Q: The target is a DUF2533 domain-containing protein, with the sequence MSVHLQIAEQVTNHRRAQKEFLALDEKREAAIDRVVEDAKKGLHISLNEVNAITKEMNQIAQDFYFPPRKEVTTDMVREYINKSK

The starting antibody Fv, numbered sequentially along its heavy (H:) and light (L:) chains, is VH: EVQLQQSGAELVKPGASVKLSCTASGFTFTTRNMHWVKQRPEKGLEWIGRINRYNGNTKYDPKFQDKATITADTSSNTAYLQLSSLTSEDTAVYYCAGVSLLALAYWGQGTTLTVSS VL: DIQMTQSPASLSASVGETVTITCRASGNIDNELAWYQQKQGKSPQLLVYNADVLADGVPSRFSGSGSGTQYSLKINSLQPEDFGSYYCQHTGGQPYTFGGGTKLEIK

Co-folded model of the target and the binder:
Amino acid sequence: MSVHLQIAEQVTNHRRAQKEFLALDEKREAAIDRVVEDAKKGLHISLNEVNAITKEMNQIAQDFYFPPRKEVTTDMVREYINKSK
Amino acid sequence: EVQLQQSGAELVKPGASVKLSCTASGFTFTTRNMHWVKQRPEKGLEWIGRINRYNGNTKYDPKFQDKATITADTSSNTAYLQLSSLTSEDTAVYYCAGVSLLALAYWGQGTTLTVSS
Amino acid sequence: DIQMTQSPASLSASVGETVTITCRASGNIDNELAWYQQKQGKSPQLLVYNADVLADGVPSRFSGSGSGTQYSLKINSLQPEDFGSYYCQHTGGQPYTFGGGTKLEIK
């Protein structure tokens, strides 16, 4: 494979990674919204879905040099709910 | 939608080598890490190893380190599993699988390998 | 190297019963565990990822739970299509080890 074709492939793969990273970010935000709504109702919550998405995003970020995301904690959810009162 | 298509059944003699293939439908980012899994008749699943198609890095279960070689051809979206020095213990169905959200979400249909004299 | 111990190896149950399958890791795996269902003659299918998150399209009668080293898959109100084999897998490290499997049969 020529150097020119190798560079074009790298650019294409970087753009695919960016698209997937952004799609995962949307899914992560939707999952956070569901957890927040459950927490407002006093229901038991799990952050495992949110943080599975976070971990996948961070693997992509490591491989393609995007900014990583923090894993979400129960304290962060509580702070968010208290500020929105 | 991701689909993984594996090569056809193989009947080989002991001592030979075989190379199995797994092709993703089009290019999908979810198949950047391709895994191989072994299942002997009436046995459980055994993880063999995986390849990162972007950098060629591989990882193997130590039990398969000297048996299996995983490679990939990024231009054809195909991963390969080569098995060497075949014995009857290698008679199994071999699956390829792709990852989504930390788990093996996409599975090929399996390739039956029979090692027989 | 993390080893996964799955129990029981086989289980007989009737339609409508509730069953629980367990998986124990030799060290802390931080919820990096998946559950798979395999019907005879078919490829495995993902049921649960990251300990307790149902994969898309999986019926709500399935649930995962656990933390640290101890994890469970619960199947409420068994249906005829639920009989088959179940596997856990450590998904966060090397090797990506499967449990030994549980064959769920109709009583």

A: All structures and effects described here are a structural model's predictions, unverified by experiment.

Q: H:Tyr54 rests against target Asn13, and L:Val53 against target Asn48 and Glu49. What happens with H:Tyr54 to Trp and L:Val53 to Tyr?

A: The mutant ranks far lower, with no reliable placement on the target. Both side chains grow, so crowding is plausible at either site.

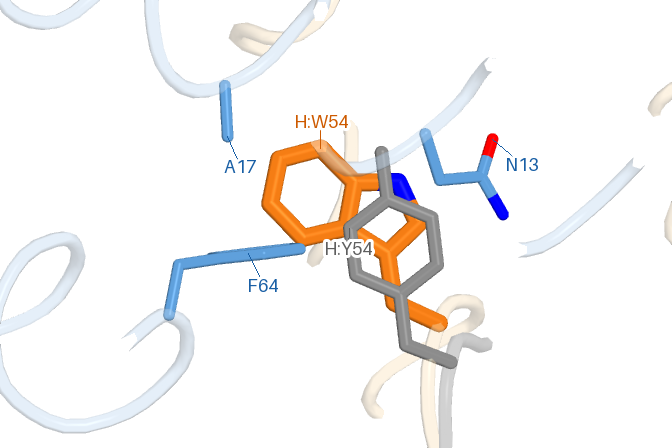
H:Tyr54 to Trp, overlaid on the earlier pose near target Asn13, Ala17 and Phe64, with the old side chain gray, the new orange and the target blue. Here and below, any dashes link polar atoms that lie close in one sampled model; the text goes by what most predictions agree on, which may be fewer bonds.

Q: H:Arg32 forms a salt bridge with target Glu56. L:Asn50 hydrogen-bonds with target Asn48 and lies against Ala52. How about H:Arg32 to Val with L:Asn50 to Leu?

A: Binding is predicted to weaken sharply, and the complex becomes uncertain. Neither hydrophobic side chain can make polar bonds, which probably matters.

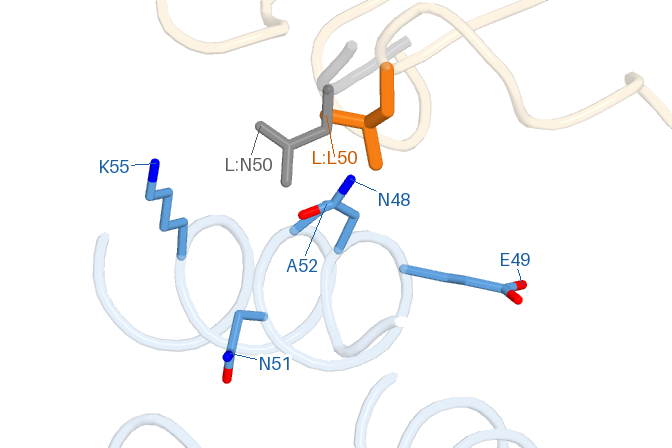
L:Asn50 to Leu, with target Asn48, Ala52 and Lys55.

Q: H:Phe29 nestles among target Arg16, Ala17, Glu20, Ile60 and Phe64. What of H:Phe29 to Tyr, plus H:Arg32 to Gly at the Glu56 bridge?

A: This is expected to hurt badly, and no convincing pose emerges. Glycine cannot form the bridge, and tyrosine may push a hydroxyl into a partly hydrophobic patch.

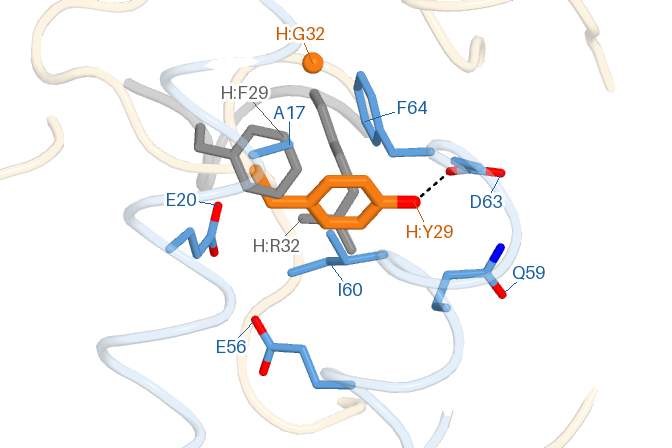
H:Phe29 to Tyr and H:Arg32 to Gly, with target Glu20, Glu56, Ile60 and Phe64.

Q: H:Phe27 grazes target Arg16, while H:Leu102 in CDR-H3 lies against target Ala52 and Lys55. What about H:Phe27 to Tyr and H:Leu102 to Asp?

A: The modelled interaction gets weaker. The tyrosine touches and hydrogen-bonds to target Glu20, and the aspartate pairs with Lys55 but sits near the like-charged Glu56. That repulsion and the lost leucine packing may outweigh the new bonds.

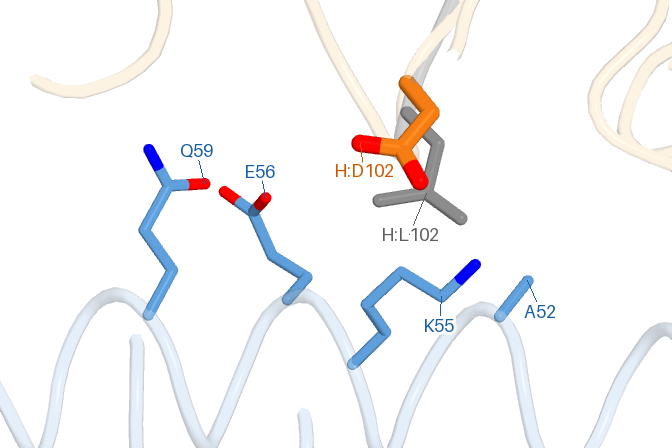
H:Leu102 to Asp, with target Ala52, Lys55 and Glu56.

Q: And H:Arg32 to Ser with H:Tyr54 to Leu, where the old residues meet target Glu56 and Asn13 respectively?

A: The mutant is predicted to bind far more weakly, without a trustworthy pose. Serine is short and uncharged, so the missing bridge is a suspect, though the leucine may contribute.

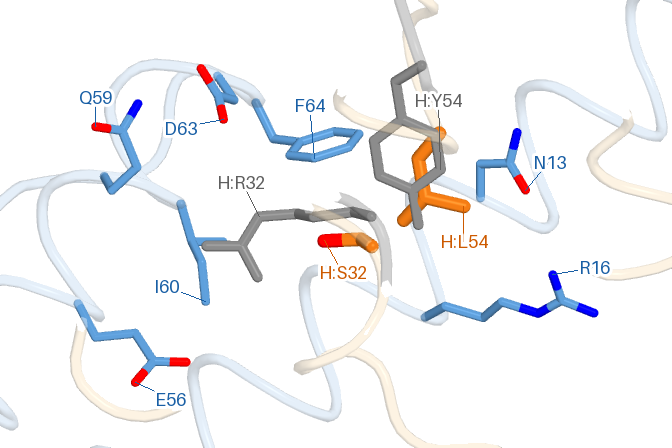
H:Tyr54 to Leu and H:Arg32 to Ser, with target Asn13, Glu56 and Ile60.

Q: H:Leu101 sits against target Ile53 and Glu56, and L:Asp52 hydrogen-bonds to target Ser46 and Asn48. How do H:Leu101 to Arg and L:Asp52 to Tyr fare?

A: They rank much lower, and the binding position is unresolved. Arginine may suit the isoleucine's surface poorly, and a bulky ring is unlikely to reproduce aspartate's short-range bonds.

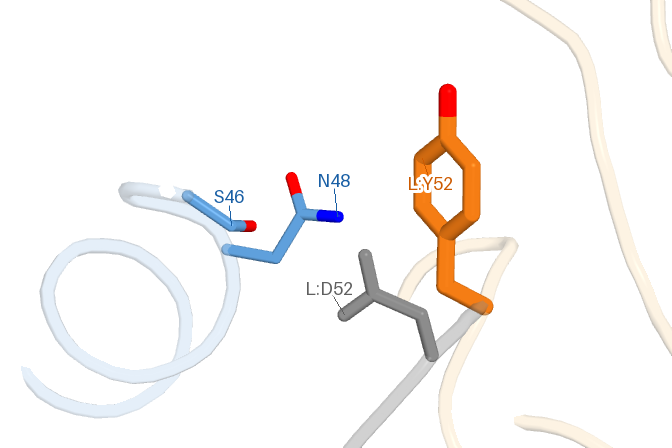
L:Asp52 to Tyr, with target Ser46 and Asn48.

Q: L:Asn31 touches and hydrogen-bonds to target Asn48, and the framework residue L:Tyr49 leans on target Ala52. What follows from L:Asn31 to Lys and L:Tyr49 to Phe?

A: The modelled interaction gets much weaker, leaving no dependable structure. Phenylalanine keeps the ring, so the long, charged lysine may be the bigger disruption, but neither swap is tested alone.

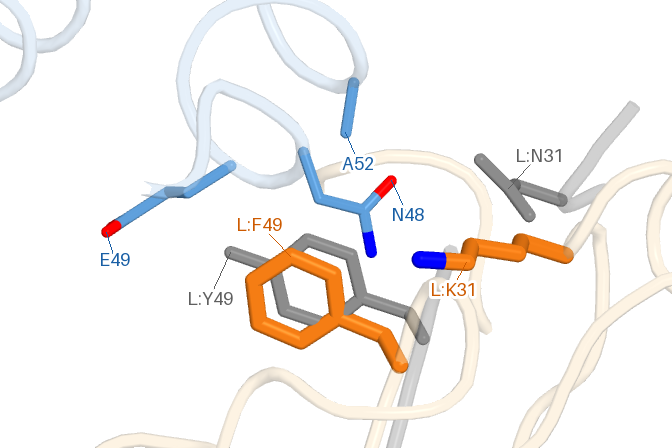
L:Tyr49 to Phe and L:Asn31 to Lys, with target Asn48, Glu49 and Ala52.

Q: What about L:Tyr49 to Trp at that Ala52 contact, with L:Ala51 to Pro, where the alanine just brushes target Asn48?

A: A large drop in binding is predicted, with no clear docking. Tryptophan may be too big, or proline may distort CDR-L2, the loop holding target Asn48.

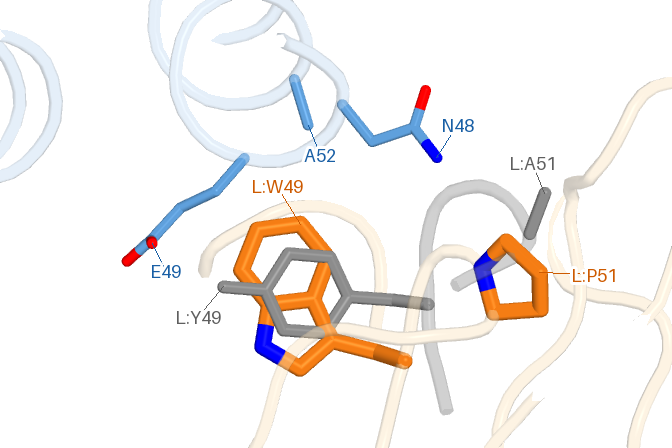
L:Tyr49 to Trp and L:Ala51 to Pro, with target Asn48, Glu49 and Ala52.

Q: L:Glu32 forms a salt bridge with target Lys55, and L:Ala55 has no lasting target contact. What do L:Glu32 to Asp and L:Ala55 to Glu do?

A: They are predicted to strengthen binding, and this mutant replaces the starting design as the template. Aspartate keeps the bridge, while L:Glu55 stays off the target. The shorter acid may hold the lysine better, but the contacts don't explain the gain.

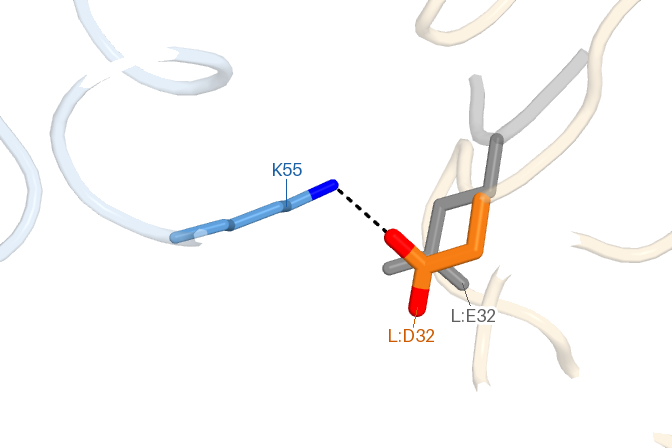
L:Glu32 to Asp, with target Lys55.

Q: H:Ser100 makes no steady contact, and L:Asp30 hydrogen-bonds through its backbone to target Lys55. How about H:Ser100 to Arg and L:Asp30 to Asn?

A: This mutant ranks higher, so both swaps join the template. The backbone bond persists, the arginine finds no steady partner, and H:Leu102 loses its contact with target Ala52. Both swaps make the binder more positive, perhaps suiting the site's glutamates, but no new contact at either position explains the result.

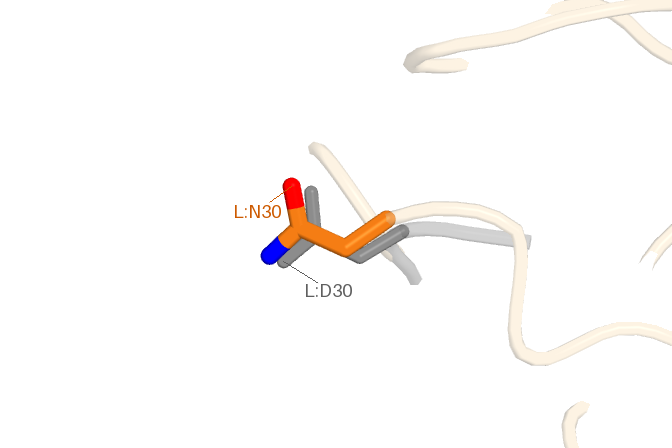
L:Asp30 to Asn, with no target residue near enough to be drawn.

Q: In this template, H:Tyr54 touches target Asn13 and Arg16, and its backbone hydrogen-bonds to Asn13. L:Pro95 has no regular target contact. What of H:Tyr54 to Val and L:Pro95 to Thr?

A: Predicted binding is essentially unchanged, so the template stays. Valine loses the hydrogen bond and Arg16 but touches target Asn13 and Phe64, while threonine stays clear. A ring seems dispensable here, hinting that H:Arg32 to Ser was the costlier swap in the earlier pair with leucine.

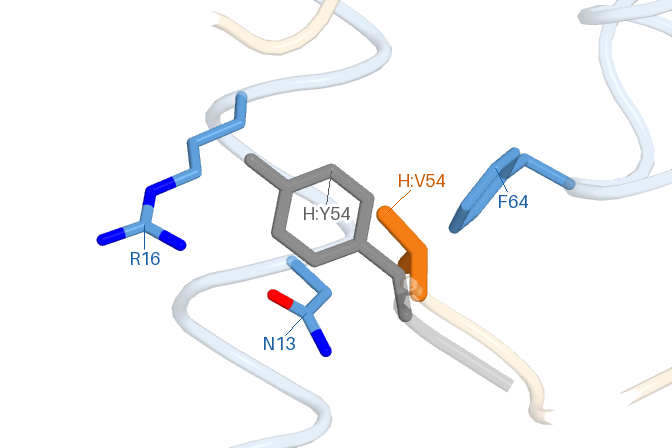
H:Tyr54 to Val, with target Asn13, Arg16 and Phe64.

Q: H:Arg32 now lies against target Ile60 as well as bridging to Glu56, and H:Leu102 contacts target Lys55, Glu56 and Gln59. What about H:Arg32 to Val and H:Leu102 to Asn?

A: The pair is expected to hurt greatly. Valine only skims target Asp63, and asparagine hardly reaches Lys55. H:Leu101 gains a backbone hydrogen bond to Glu56, apparently too little to replace the bridge and packing.

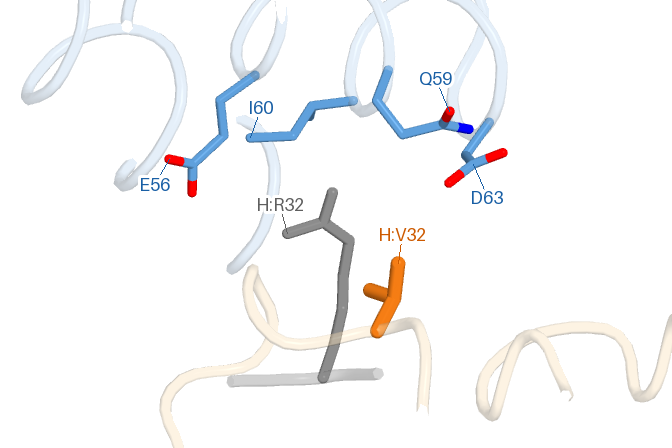
H:Arg32 to Val, with target Glu56, Ile60 and Asp63.

Q: H:Asn33 lightly touches target Gln59, and L:Val53 rests on target Asn48 and Glu49. How do H:Asn33 to Ser and L:Val53 to His turn out?

A: The ranking falls steeply, and the model cannot place the antibody with confidence. As with tyrosine earlier, a ring may fit poorly in place of L:Val53, though the serine could also unsettle CDR-H1.

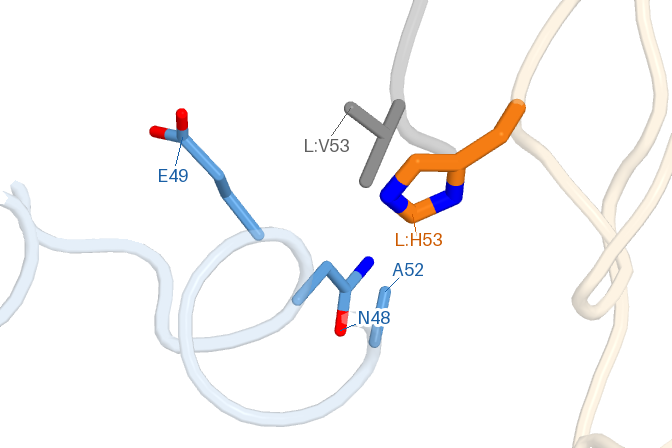
L:Val53 to His, with target Asn48, Glu49 and Ala52.

Q: What of H:Phe29 to Arg, in the patch around target Ala17, Ile60 and Phe64, with H:Arg32 to Tyr at the Glu56 and Ile60 contacts?

A: Weaker binding is predicted. The new arginine contacts only target Glu20, forming a salt bridge. Tyrosine keeps Ile60 and hydrogen-bonds to Asp63, and H:Leu101 gains a backbone bond to Glu56. These probably fail to repay the lost phenylalanine packing and original bridge.

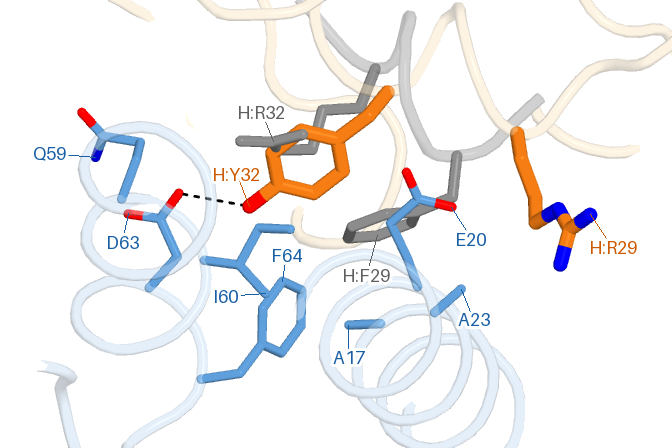
H:Phe29 to Arg and H:Arg32 to Tyr, with target Glu20, Ile60, Asp63 and Phe64.

Q: L:Asn30 makes its backbone bond to target Lys55, which L:Asp32 both touches and pairs with by charge. What about L:Asn30 to Ser and L:Asp32 to Glu?

A: The mutant ranks lower. Serine keeps the backbone bond, while glutamate touches Lys55 without a salt bridge. Glutamate did form one in the starting design, so its fit may depend on its surroundings.

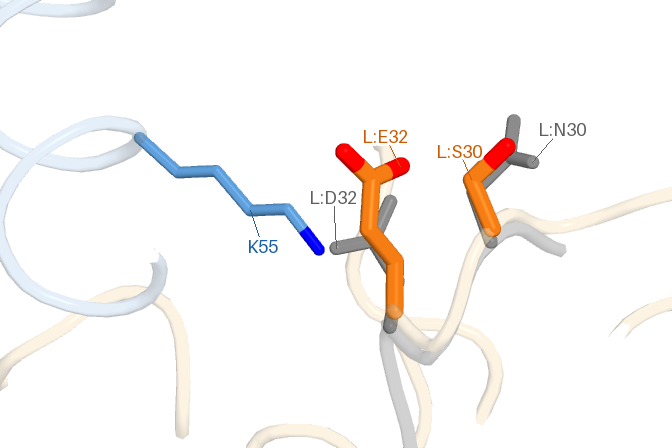
L:Asp32 to Glu and L:Asn30 to Ser, with target Lys55.

Q: Which design ranks highest overall?

A: The template carrying L:Glu32 to Asp, L:Ala55 to Glu, H:Ser100 to Arg and L:Asp30 to Asn. It outranks the start and has a confidently predicted interface. Its sequence is VH: EVQLQQSGAELVKPGASVKLSCTASGFTFTTRNMHWVKQRPEKGLEWIGRINRYNGNTKYDPKFQDKATITADTSSNTAYLQLSSLTSEDTAVYYCAGVRLLALAYWGQGTTLTVSS VL: DIQMTQSPASLSASVGETVTITCRASGNINNDLAWYQQKQGKSPQLLVYNADVLEDGVPSRFSGSGSGTQYSLKINSLQPEDFGSYYCQHTGGQPYTFGGGTKLEIK

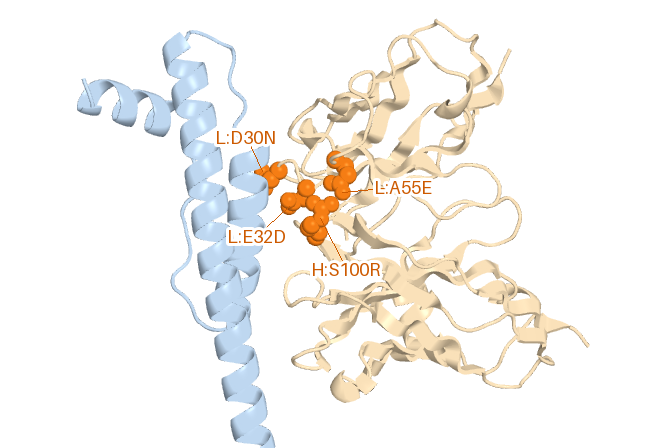
The whole final complex, with the target pale blue, the binder pale orange and side chains differing from the start as orange spheres.

Q: What does this target want from a binder?

A: The swaps all come in pairs, so individual preferences are inferences. On the target's mostly helical site, the predictions favor H:Phe29 against Ala17, Ile60 and Phe64, and H:Arg32 paired with Glu56; every mutant lacking that arginine ranks lower. They favor hydrophobic H:Leu101 and H:Leu102 over target Ile53, Lys55 and Glu56, and the short acid L:Asp32 beside Lys55. Around target Ser46, Asn48 and Ala52, they favor compact, polar L:Asn31, L:Asn50 and L:Asp52, flanked by L:Tyr49 and L:Val53. H:Tyr54 appears more flexible, tolerating valine.

The predictions argue against bulkier residues or proline in CDR-L2, an acid near target Glu56, and trading hydrophobic packing for extra polar bonds.